# Interface mutations in a minibinder against a Streptomyces Knr4/Smi1-like protein

The binder covers a surface made of an acidic helix, short stretches of strand and neighbouring loops bearing aromatic and charged side chains. This surface belongs to a Knr4/Smi1-like domain-containing protein from Streptomyces, and the sequence used may represent a single domain.

Target sequence: MPREIQPGAAPDAVDELMRICPPPAGAGRSVEWDAVERELGRALPADYKRLVEAYGGGVFAGELWLLEPGCPEPMYDLVAQSAERAEILADLWEAGEEKPAELADGDAGLVPWAYVEGSGHVLYWLVRPGVAPEDWTVILNEGRGPLWEAHPVPCGRFLLDVVAGTTTSYYFTDRDDVVDPEERTRFRPNAEIIRRR

Starting 80-residue minibinder: MKYIVRRKESGEELTKEDRIAVYKLLKSAGLEPNFISKLLIVVEIKNKEDKEKVEKLVDEFAKMGIEAILKKVKGMLDLV

A model of the two together, with the target as the first chain:
């Protein structure tokens, strides 16, 4: 009996994202993921790896800047930002800010994977010991302050929902008539942005 | 418009002590500082009152070797 590949109850989020927001010609890249993961000290989710391989780093919908490994601008480099954000969060908590409830247990961590363009709000994976990367979920913070917005979805689904306009995130929910629909499904790769200005 | 709060000497990080001190000064003034990196803190300026609040802190920042620069910012790369 041949092995059957189930199509799944819901379409794969990265496949659907690529359908509605096709990667530009020449955008994709190969990545030595073992080296990246060794440098980070952790494995990464498969959906993120697929996003980077298809798009590279860059801006979705004019709003969401996907971090990539090996970006020449450290502010948009996955590895550099993992270390830097951890230090900044520790500084904020020492200065009197409260940790989000999702980190009440001291074993959980945060790894940034994207920023909100313009504001600098940070999208993280919520990382718990013993939880496989494919089960990591998204949590968002304004870069400071006590407001943490948790989303029980992987990063690929979160990104798809932003691009498709179906997100429930306070920070990405547009008033329906404000966002240009063509911009919502646009991706601008780092090669077009970082070398300018 | 945003204020960029950073060390006067280009490319130097704010020390941990200075990052916390700057953060507390800005928060006490009623502003919302954002740590973009260890190099700079950004303050959104929504009105004249926000600008005046930062201006009152410039001398204190200067004692720390820190400057506040008002800058028109369209995107994150304009911060560097």
């Amino acid at each position: 009996m041949p092995r059957e590949i189930q199509p799944g109850a819901a379409p794969d989020a990265v496949d659907e994202l690529m359908r509605i927001c096709p990667p530009p010609a020449g955008a994709g890249r190969s990545v030595e993921w073992d080296a990246v993961e060794r440098e980070l000290g952790r494995a990464l989710p498969a959906d993120y790896k697929r996003l980077v391989e298809a798009y590279g780093g860059g801006v979705f919908a004019g709003e969401l800047w996907l971090l990539e490994p090996g970006c020449p601008e450290p502010m948009y480099d996955l590895v550099a930002q993992s270390a830097e954000r951890a230090e900044i969060l520790a500084d904020l908590w020492e200065a009197g800010e409260e940790k989000p409830a999702e980190l009440a247990d001291g074993d959980a961590g945060l790894v940034p994977w994207a920023y909100v363009e313009g504001s600098g709000h940070v999208l993280y994976w919520l990382v718990r010991p013993g939880v496989a990367p494919e089960d990591w979920t998204v949590i968002l913070n304004e870069g400071r302050g006590p407001l943490w917005e948790a989303h029980p979805v992987p990063c690929g689904r979160f990104l798809l929902d932003v691009v498709a306009g179906t997100t429930t995130s306070y920070y990405f929910t547009d008033r329906d008539d404000v966002v240009d629909p063509e911009e919502r499904t646009r991706f601008r790769p780092n090669a077009e942005i970082i070398r300018r200005r | 418009m945003k204020y960029i709060v950073r060390r006067k000497e280009s490319g130097e990080e704010l020390t941990k002590e200075d990052r916390i001190a700057v953060y507390k000064l800005l928060k006490s003034a009623g502003l919302e500082p954002n740590f973009i990196s260890k190099l700079l803190i950004v303050v959104e300026i929504k009105n004249k009152e926000d600008k005046e609040k930062v201006e009152k802190l410039v001398d204190e920042f200067a004692k720390m070797g820190i400057e506040a620069i008002l800058k028109k910012v369209k995107g994150m790369l304009d911060l560097v």

All structures and effects on binding described here are computed predictions, not laboratory measurements. Each round mutates the template, meaning the best design so far, and its mutations are discarded unless stated otherwise. Target residues are labelled as such; all others belong to the binder.

## The first helix and the C-terminal loop

Round 1 introduces p.Lys16His/p.Lys24Leu/p.Glu32Lys. In the first helix, Lys16 forms a salt bridge with target Glu94 and Lys24 rests against target Ala95; loop residue Glu32 pairs with target Arg144. Carrying these mutations, the binder is predicted to bind far more strongly, and it becomes the template. His16 hydrogen-bonds to target Asp91 and Glu94, while Leu24 and Lys32 only graze their predecessors' partners. These contacts do not readily explain the gain.

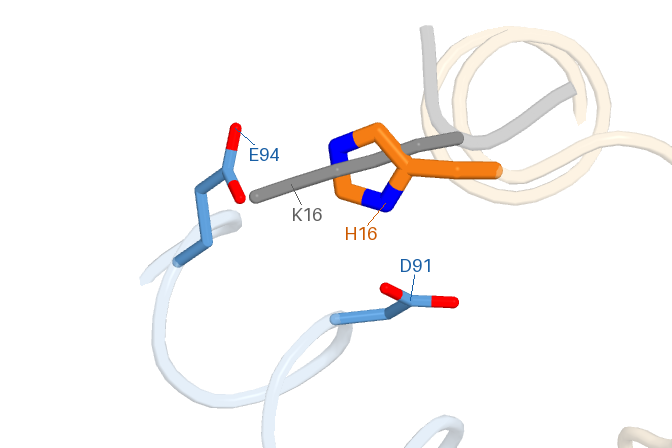
Mutation p.Lys16His, with the old side chain gray, the new one orange, and target Asp91 and Glu94 blue. Each close-up shows one of several predicted models, with close polar atoms joined by dashes; the text follows the consensus of the predictions, so the two can differ.

Round 2 makes p.His16Lys/p.Lys74Glu/p.Leu77His. His16 bonds to target Asp91 and Glu94. In the C-terminal loop, Lys74 brushes target Gly118, and Leu77 lies against target Trp65 and Ile193. The combination is predicted to help binding greatly and is carried forward. Lys16 regains its salt bridge, and Glu74 remains peripheral. His77 keeps leucine's packing partners, while its backbone hydrogen bond moves from target Glu117 to target Tyr76. The loop may sit better, although no mutation is tested alone.

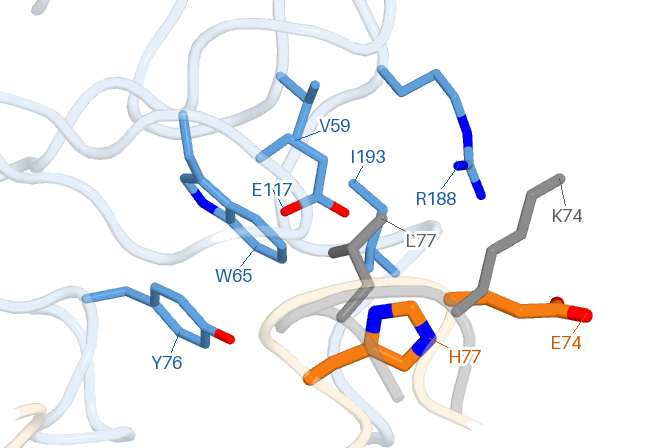
Mutations p.Leu77His/p.Lys74Glu with target Trp65, Tyr76, Glu117 and Ile193.

Round 3 tests p.Lys27His/p.Pro33Trp/p.Met76Leu. Helical Lys27 pairs with target Glu97, the Pro33 backbone bonds to target Arg144, and Met76 nestles among target Trp65, Met75, Tyr76, Tyr115 and Gly120. Modelled with the target, the variant is seemingly a far weaker binder. Trp33 leans on target Arg144, but His27 loses the salt bridge and Leu76 leaves the aromatic cluster, which may suit flexible methionine better than branched leucine.

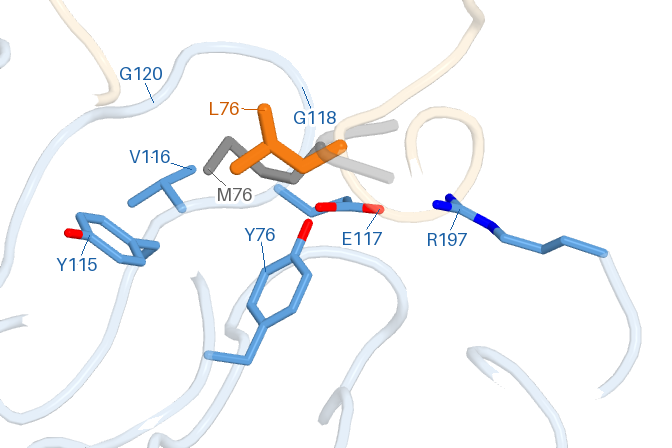
Mutation p.Met76Leu with target Tyr76, Tyr115, Glu117 and Gly120.

Round 4 introduces p.Ile20Lys/p.Leu24Trp/p.Ser37Lys. Helical Ile20 touches target Asp91, Glu94 and Ala95, Leu24 meets that same alanine, and strand residue Ser37 touches target Glu84. With these mutations, the binder is expected to be much weaker than the template. It cannot be placed reliably, so disruption of the helix contact by charge and bulk is only a conjecture.

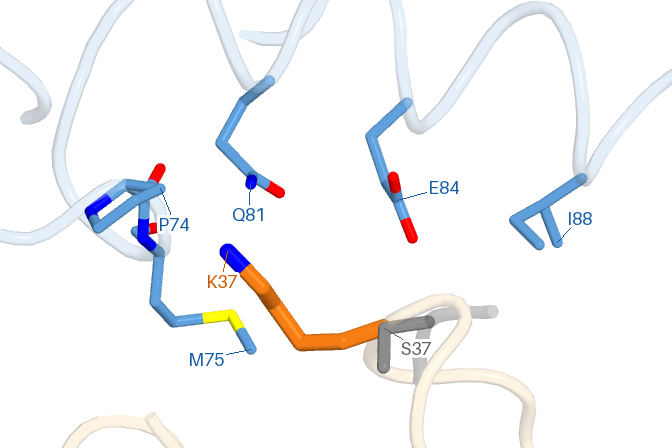
Mutation p.Ser37Lys, laid onto the template's pose, with target Met75, Glu84 and Ile88.

Round 5 makes p.Tyr23Ala/p.Asn34Ala/p.Lys38Arg. Helical Tyr23 contacts target Leu92, Ala95 and Arg144 and hydrogen-bonds to target Glu97 and Gly145. Asn34 bonds to the backbone of target Ser119, and Lys38 pairs with target Glu84 and Glu87. The change severely hurts predicted binding. Ala23 loses contact, Ala34 nearly does, and Arg38 keeps a salt bridge only to target Glu87. The truncations plausibly cost both packing and polar anchoring.

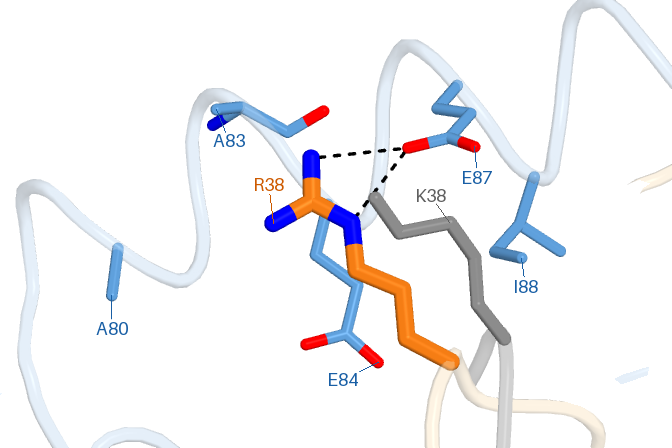
Mutation p.Lys38Arg with target Glu84, Glu87 and Ile88.

Round 6 restores starting residues through p.Leu24Lys/p.Lys32Glu/p.His77Leu. Leu24 touches target Ala95, Lys32 target Arg144, and His77 target Trp65 and Ile193. In the modelled complex, this variant appears far weaker. The replacements keep that packing but lose backbone hydrogen bonds to target Arg144 and Tyr76, suggesting that these side chains matter partly through how they position the main chain.

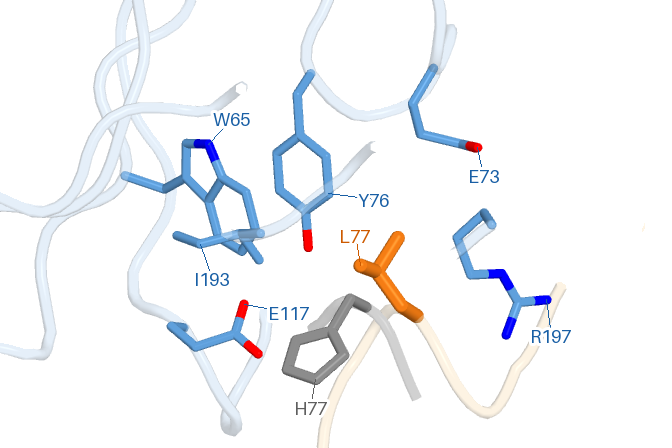
Mutation p.His77Leu with target Trp65, Tyr76 and Ile193.

## The second strand and surrounding contacts

Round 7 tests p.Lys32Arg/p.Asn34Asp/p.Ile36His. Lys32 engages target Arg144; in the second strand, Asn34 bonds to target Ser119 and Ile36 rests on target Met75. Carrying these mutations, the binder is predicted to be weaker than the template. Arg32 still engages its partner, His36 shifts to target Ile88 and Leu92, and Asp34 loses its hydrogen bond, perhaps because aspartate lacks the amide donor.

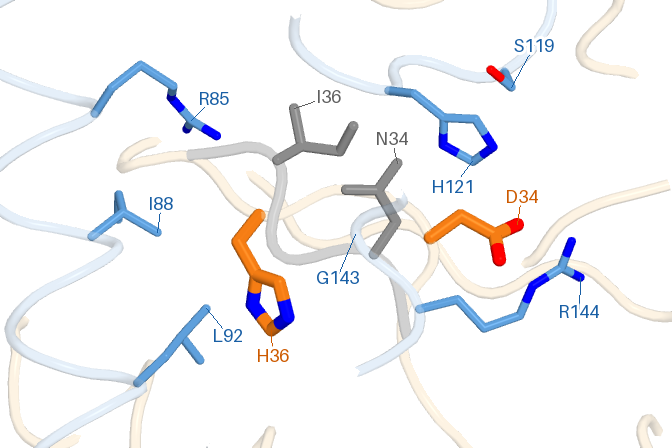
Mutations p.Ile36His/p.Asn34Asp with target Arg85, Ile88, Leu92 and Ser119.

Round 8 introduces p.Ile20Arg/p.Lys27Asn/p.Met76Asn. Ile20 lies on the target's acidic helix, Lys27 pairs with target Glu97, and Met76 occupies the aromatic cluster. The set is computed to hurt binding greatly. Arg20 and Asn27 find no lasting partners. Asn76 bonds to the backbone of target Val116, Gly118 and Gly120, which apparently cannot offset the lost hydrophobic packing and salt bridge.

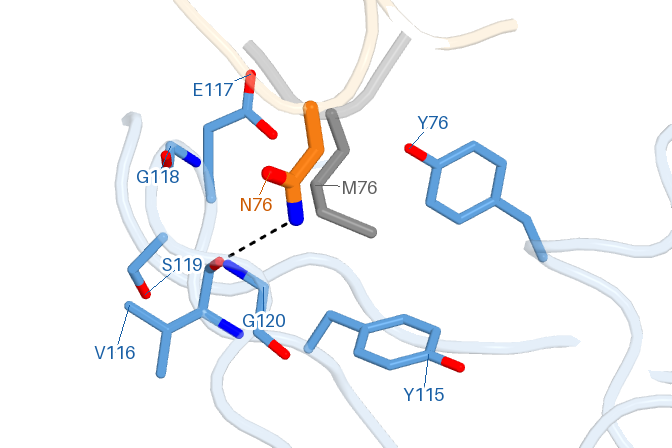
Mutation p.Met76Asn with target Tyr76, Val116, Gly118 and Gly120.

Round 9 makes p.Lys16Tyr/p.Pro33Thr/p.Asn34Arg, replacing residues that contact target Glu94, Arg144 and Ser119, respectively. The modelled variant is seemingly a much weaker binder. No dependable arrangement emerges, so contacts offer no explanation, although losing proline's rigidity and enlarging residue 34 could disturb the start of the strand.

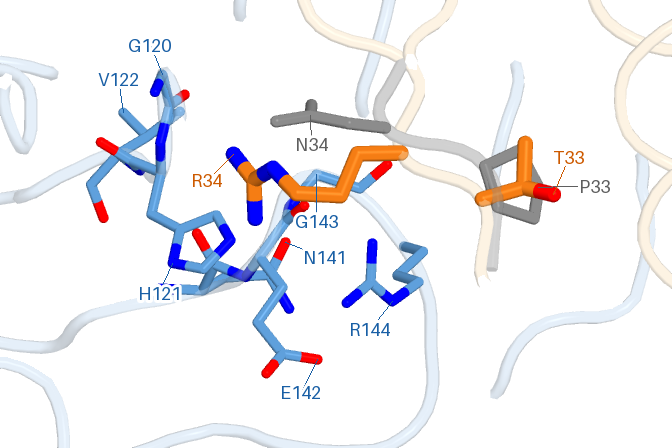
Mutations p.Asn34Arg/p.Pro33Thr, laid onto the template's pose, with target His121, Glu142 and Arg144.

Round 10 tests p.Lys2Glu/p.Glu9Ser/p.His77Ala. Lys2, in the first strand, grazes target Gly118 and Ser119, loop residue Glu9 has no stable partner, and His77 touches target Trp65 and Ile193. So mutated, the binder is expected to bind far less well. Ala77 no longer reaches target Ile193, Glu2 and Ser9 make no persistent contact, and Ile20 loses its packing. Alanine may be too short here, though the other mutations could contribute.

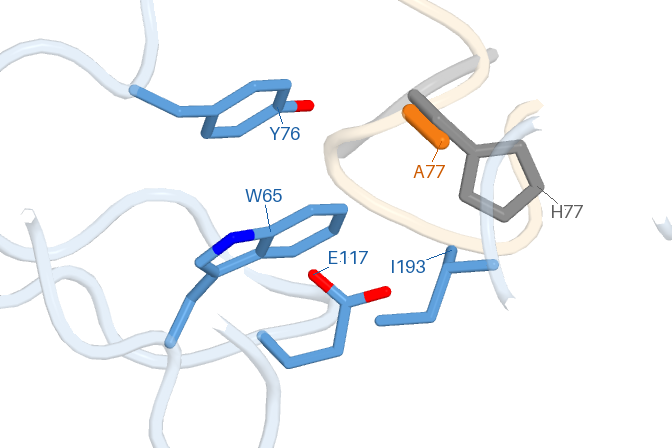
Mutation p.His77Ala with target Trp65, Tyr76 and Ile193.

Round 11 introduces p.Lys32Tyr/p.Lys48Pro/p.His77Leu. The backbones of Lys32 and His77 bond to target Arg144 and Tyr76, respectively; Lys48, in the second helix, lacks a steady partner. These mutations sharply reduce predicted binding. Leu77 spreads onto target Glu73, Tyr76 and Ile194, yet both backbone bonds disappear. That loss may matter, as may helix distortion by Pro48.

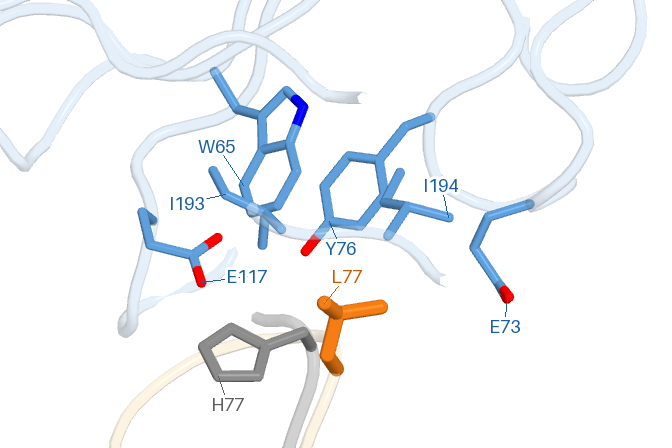
Mutation p.His77Leu with target Trp65, Glu73, Ile193 and Ile194.

Round 12 makes p.Lys27Val/p.Ser37Gly/p.Gly75Tyr. Lys27 pairs with target Glu97, Ser37 touches target Glu84, and loop residue Gly75 skims target Glu117 and Gly118. Modelled in complex, the variant looks far weaker. Tyr75 gains packing against target Trp65, Glu117 and Ile193 and a hydrogen bond to target Arg188. The salt bridge lost with Val27, or a strand loosened by Gly37, may outweigh these additions.

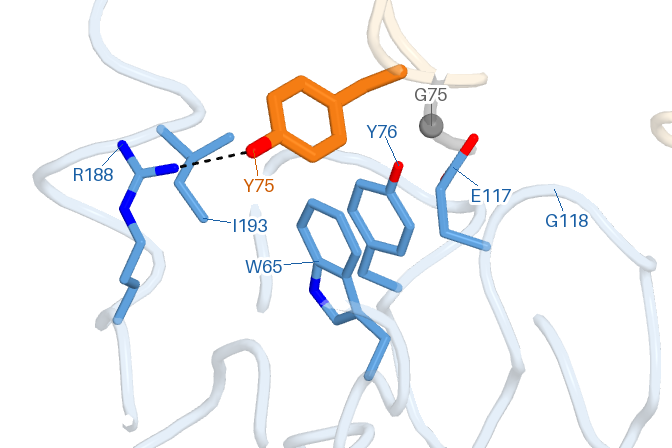
Mutation p.Gly75Tyr with target Trp65, Glu117, Arg188 and Ile193.

Round 13 tests p.Lys27Val/p.Asn34Gln/p.His77Ser. Lys27 engages target Glu97, Asn34 target Ser119, and His77 target Trp65 and Ile193. Carrying this set, the binder is predicted to be much weaker. Val27 merely brushes target Arg144, Gln34 bonds instead to the backbone of target Glu142, and Ser77 loses target Ile193. Reduced charge pairing and packing are plausible causes.

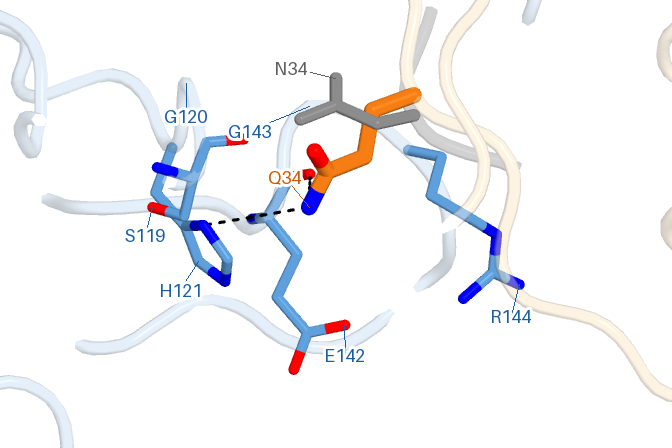
Mutation p.Asn34Gln with target Ser119, Glu142 and Arg144.

## Contacts with the target's acidic helix and loops

Round 14 introduces p.Leu24Lys/p.Ile36Gly/p.Gly75Phe. Leu24 touches target Ala95, Ile36 contacts target Met75 and Arg85, and Gly75 grazes target Glu117 and Gly118. The combination is expected to hurt binding severely. The binder's position is uncertain, leaving no contacts to interpret; glycine might destabilise the second strand while removing its hydrophobic contact at position 36.

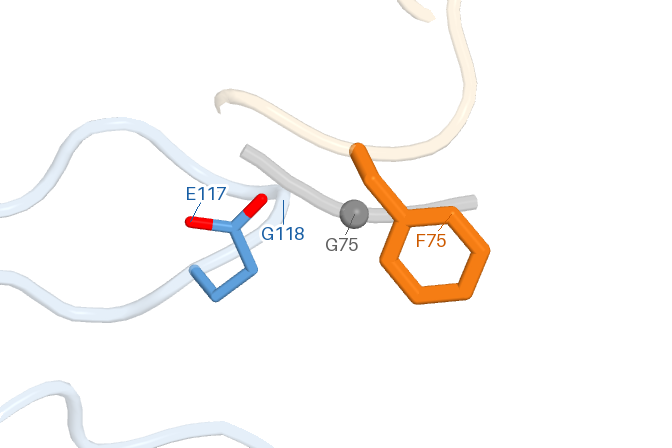
Mutation p.Gly75Phe with target Glu117 and Gly118.

Round 15 makes p.Asn34Arg/p.Lys38Trp/p.Val80Phe. Asn34 bonds to target Ser119, Lys38 pairs with target Glu84 and Glu87, and terminal Val80 rests on target Met75. As modelled, the variant seems a far weaker binder. It has no trustworthy placement. Tryptophan cannot reproduce lysine's salt bridges, and the larger side chains may crowd the interface.

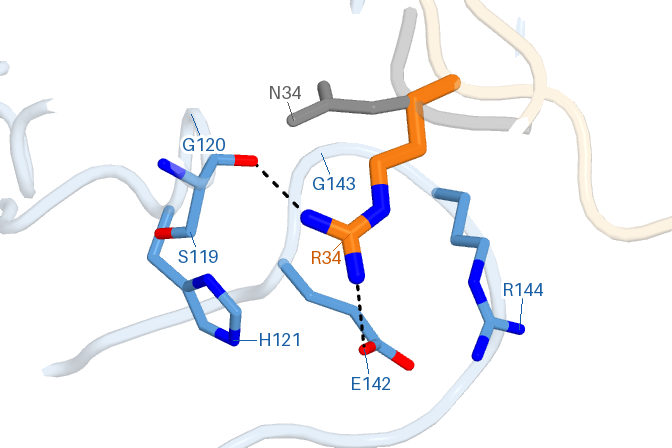
Mutation p.Asn34Arg with target Ser119, His121, Glu142 and Arg144.

Round 16 tests p.Lys27Glu/p.Leu39Ala/p.His77Leu. Lys27 pairs with target Glu97, loop residue Leu39 has no consistent partner, and His77 contacts target Trp65, Tyr76 and Ile193. With these mutations, the binder has much lower predicted affinity. Glu27 pairs with target Arg144 but lies near target Glu97, where repulsion is likely. Leu77 again packs broadly without the backbone bond to target Tyr76.

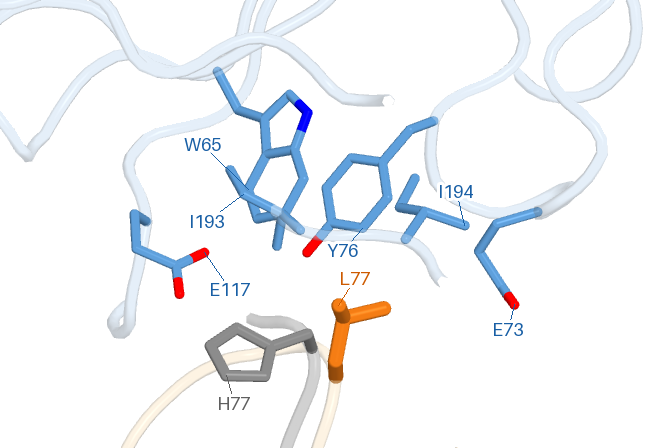
Mutation p.His77Leu with target Trp65, Glu73, Tyr76 and Ile193.

Round 17 introduces p.Tyr23Phe/p.Leu24Lys/p.His77Tyr. Tyr23 hydrogen-bonds to target Glu97 and Gly145, Leu24 touches target Ala95, and His77 lies against target Trp65 and Ile193. The change greatly impairs computed binding. Lys24 and Tyr77 preserve their predecessors' contacts, and Phe23 keeps most of its packing but neither hydrogen bond. This suggests a role for the Tyr23 hydroxyl without isolating it.

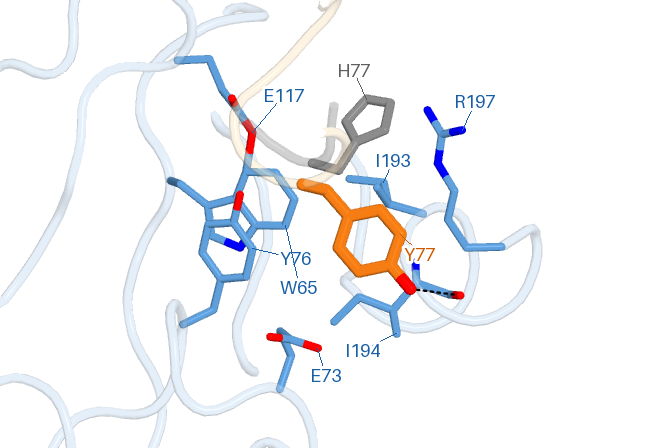
Mutation p.His77Tyr with target Trp65, Tyr76, Ile193 and Ile194.

Round 18 makes p.Leu24Lys/p.Asn34Gln/p.Ile36Gly, replacing side chains that contact target Ala95, Ser119 and Met75, respectively. Modelled with the target, the variant is seemingly far weaker. Its binding geometry is unresolved, as in round 14, which points tentatively to the shared mutations at positions 24 and 36.

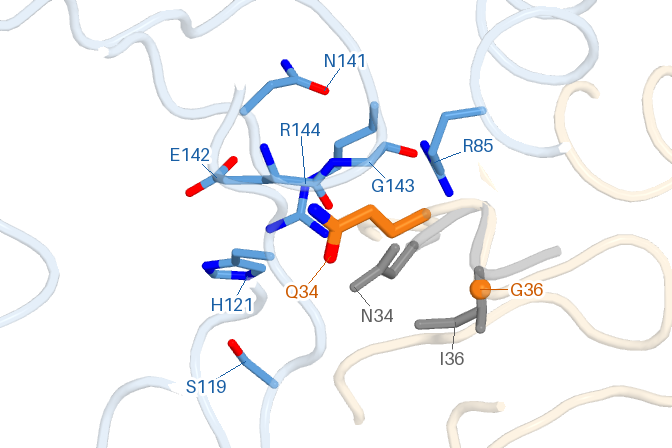
Mutations p.Asn34Gln/p.Ile36Gly, laid onto the template's pose, with target Arg85, Ser119 and Glu142.

## The complete interface

The best design is the round 2 variant, predicted to bind far better than the start. Its net mutations are p.Lys24Leu/p.Glu32Lys/p.Lys74Glu/p.Leu77His.

Final sequence: MKYIVRRKESGEELTKEDRIAVYLLLKSAGLKPNFISKLLIVVEIKNKEDKEKVEKLVDEFAKMGIEAILKKVEGMHDLV

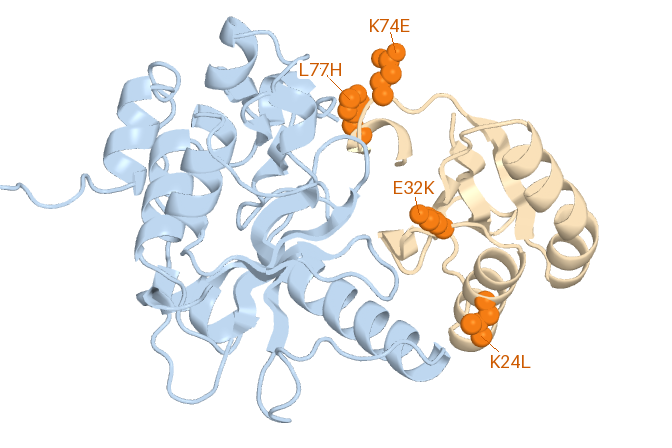
The final complex, with the target pale blue, the binder pale orange, and side chains differing from the start as orange spheres.

The predictions favor a binder that meets the target's acidic surface with positive side chains: Lys16 for target Glu94, Arg19 for target Asp91, Lys27 for target Glu97, and Lys38 for target Glu84 and Glu87. Between these charges, they favor aliphatic Ile20 and Leu24 over target Ala95, and a tyrosine at position 23 for both packing and hydrogen bonding.

Along residues 32 to 36, the preferred design makes backbone hydrogen bonds to target Arg85, Gly143 and Arg144, with lysine and proline leading into a small amide at position 34 and hydrophobic Phe35 and Ile36. In the C-terminal loop, flexible Met76 suits the target's aromatic cluster, and His77 combines packing with a backbone bond to target Tyr76.

Because mutations are always tested together, these preferences are inferences. The predictions disfavor combinations that remove the positive charge at position 27, put glycine in the second strand, add charge at position 20 or bulk at position 75, or replace Tyr23, Asn34, Met76 or His77, even when the replacement makes new contacts.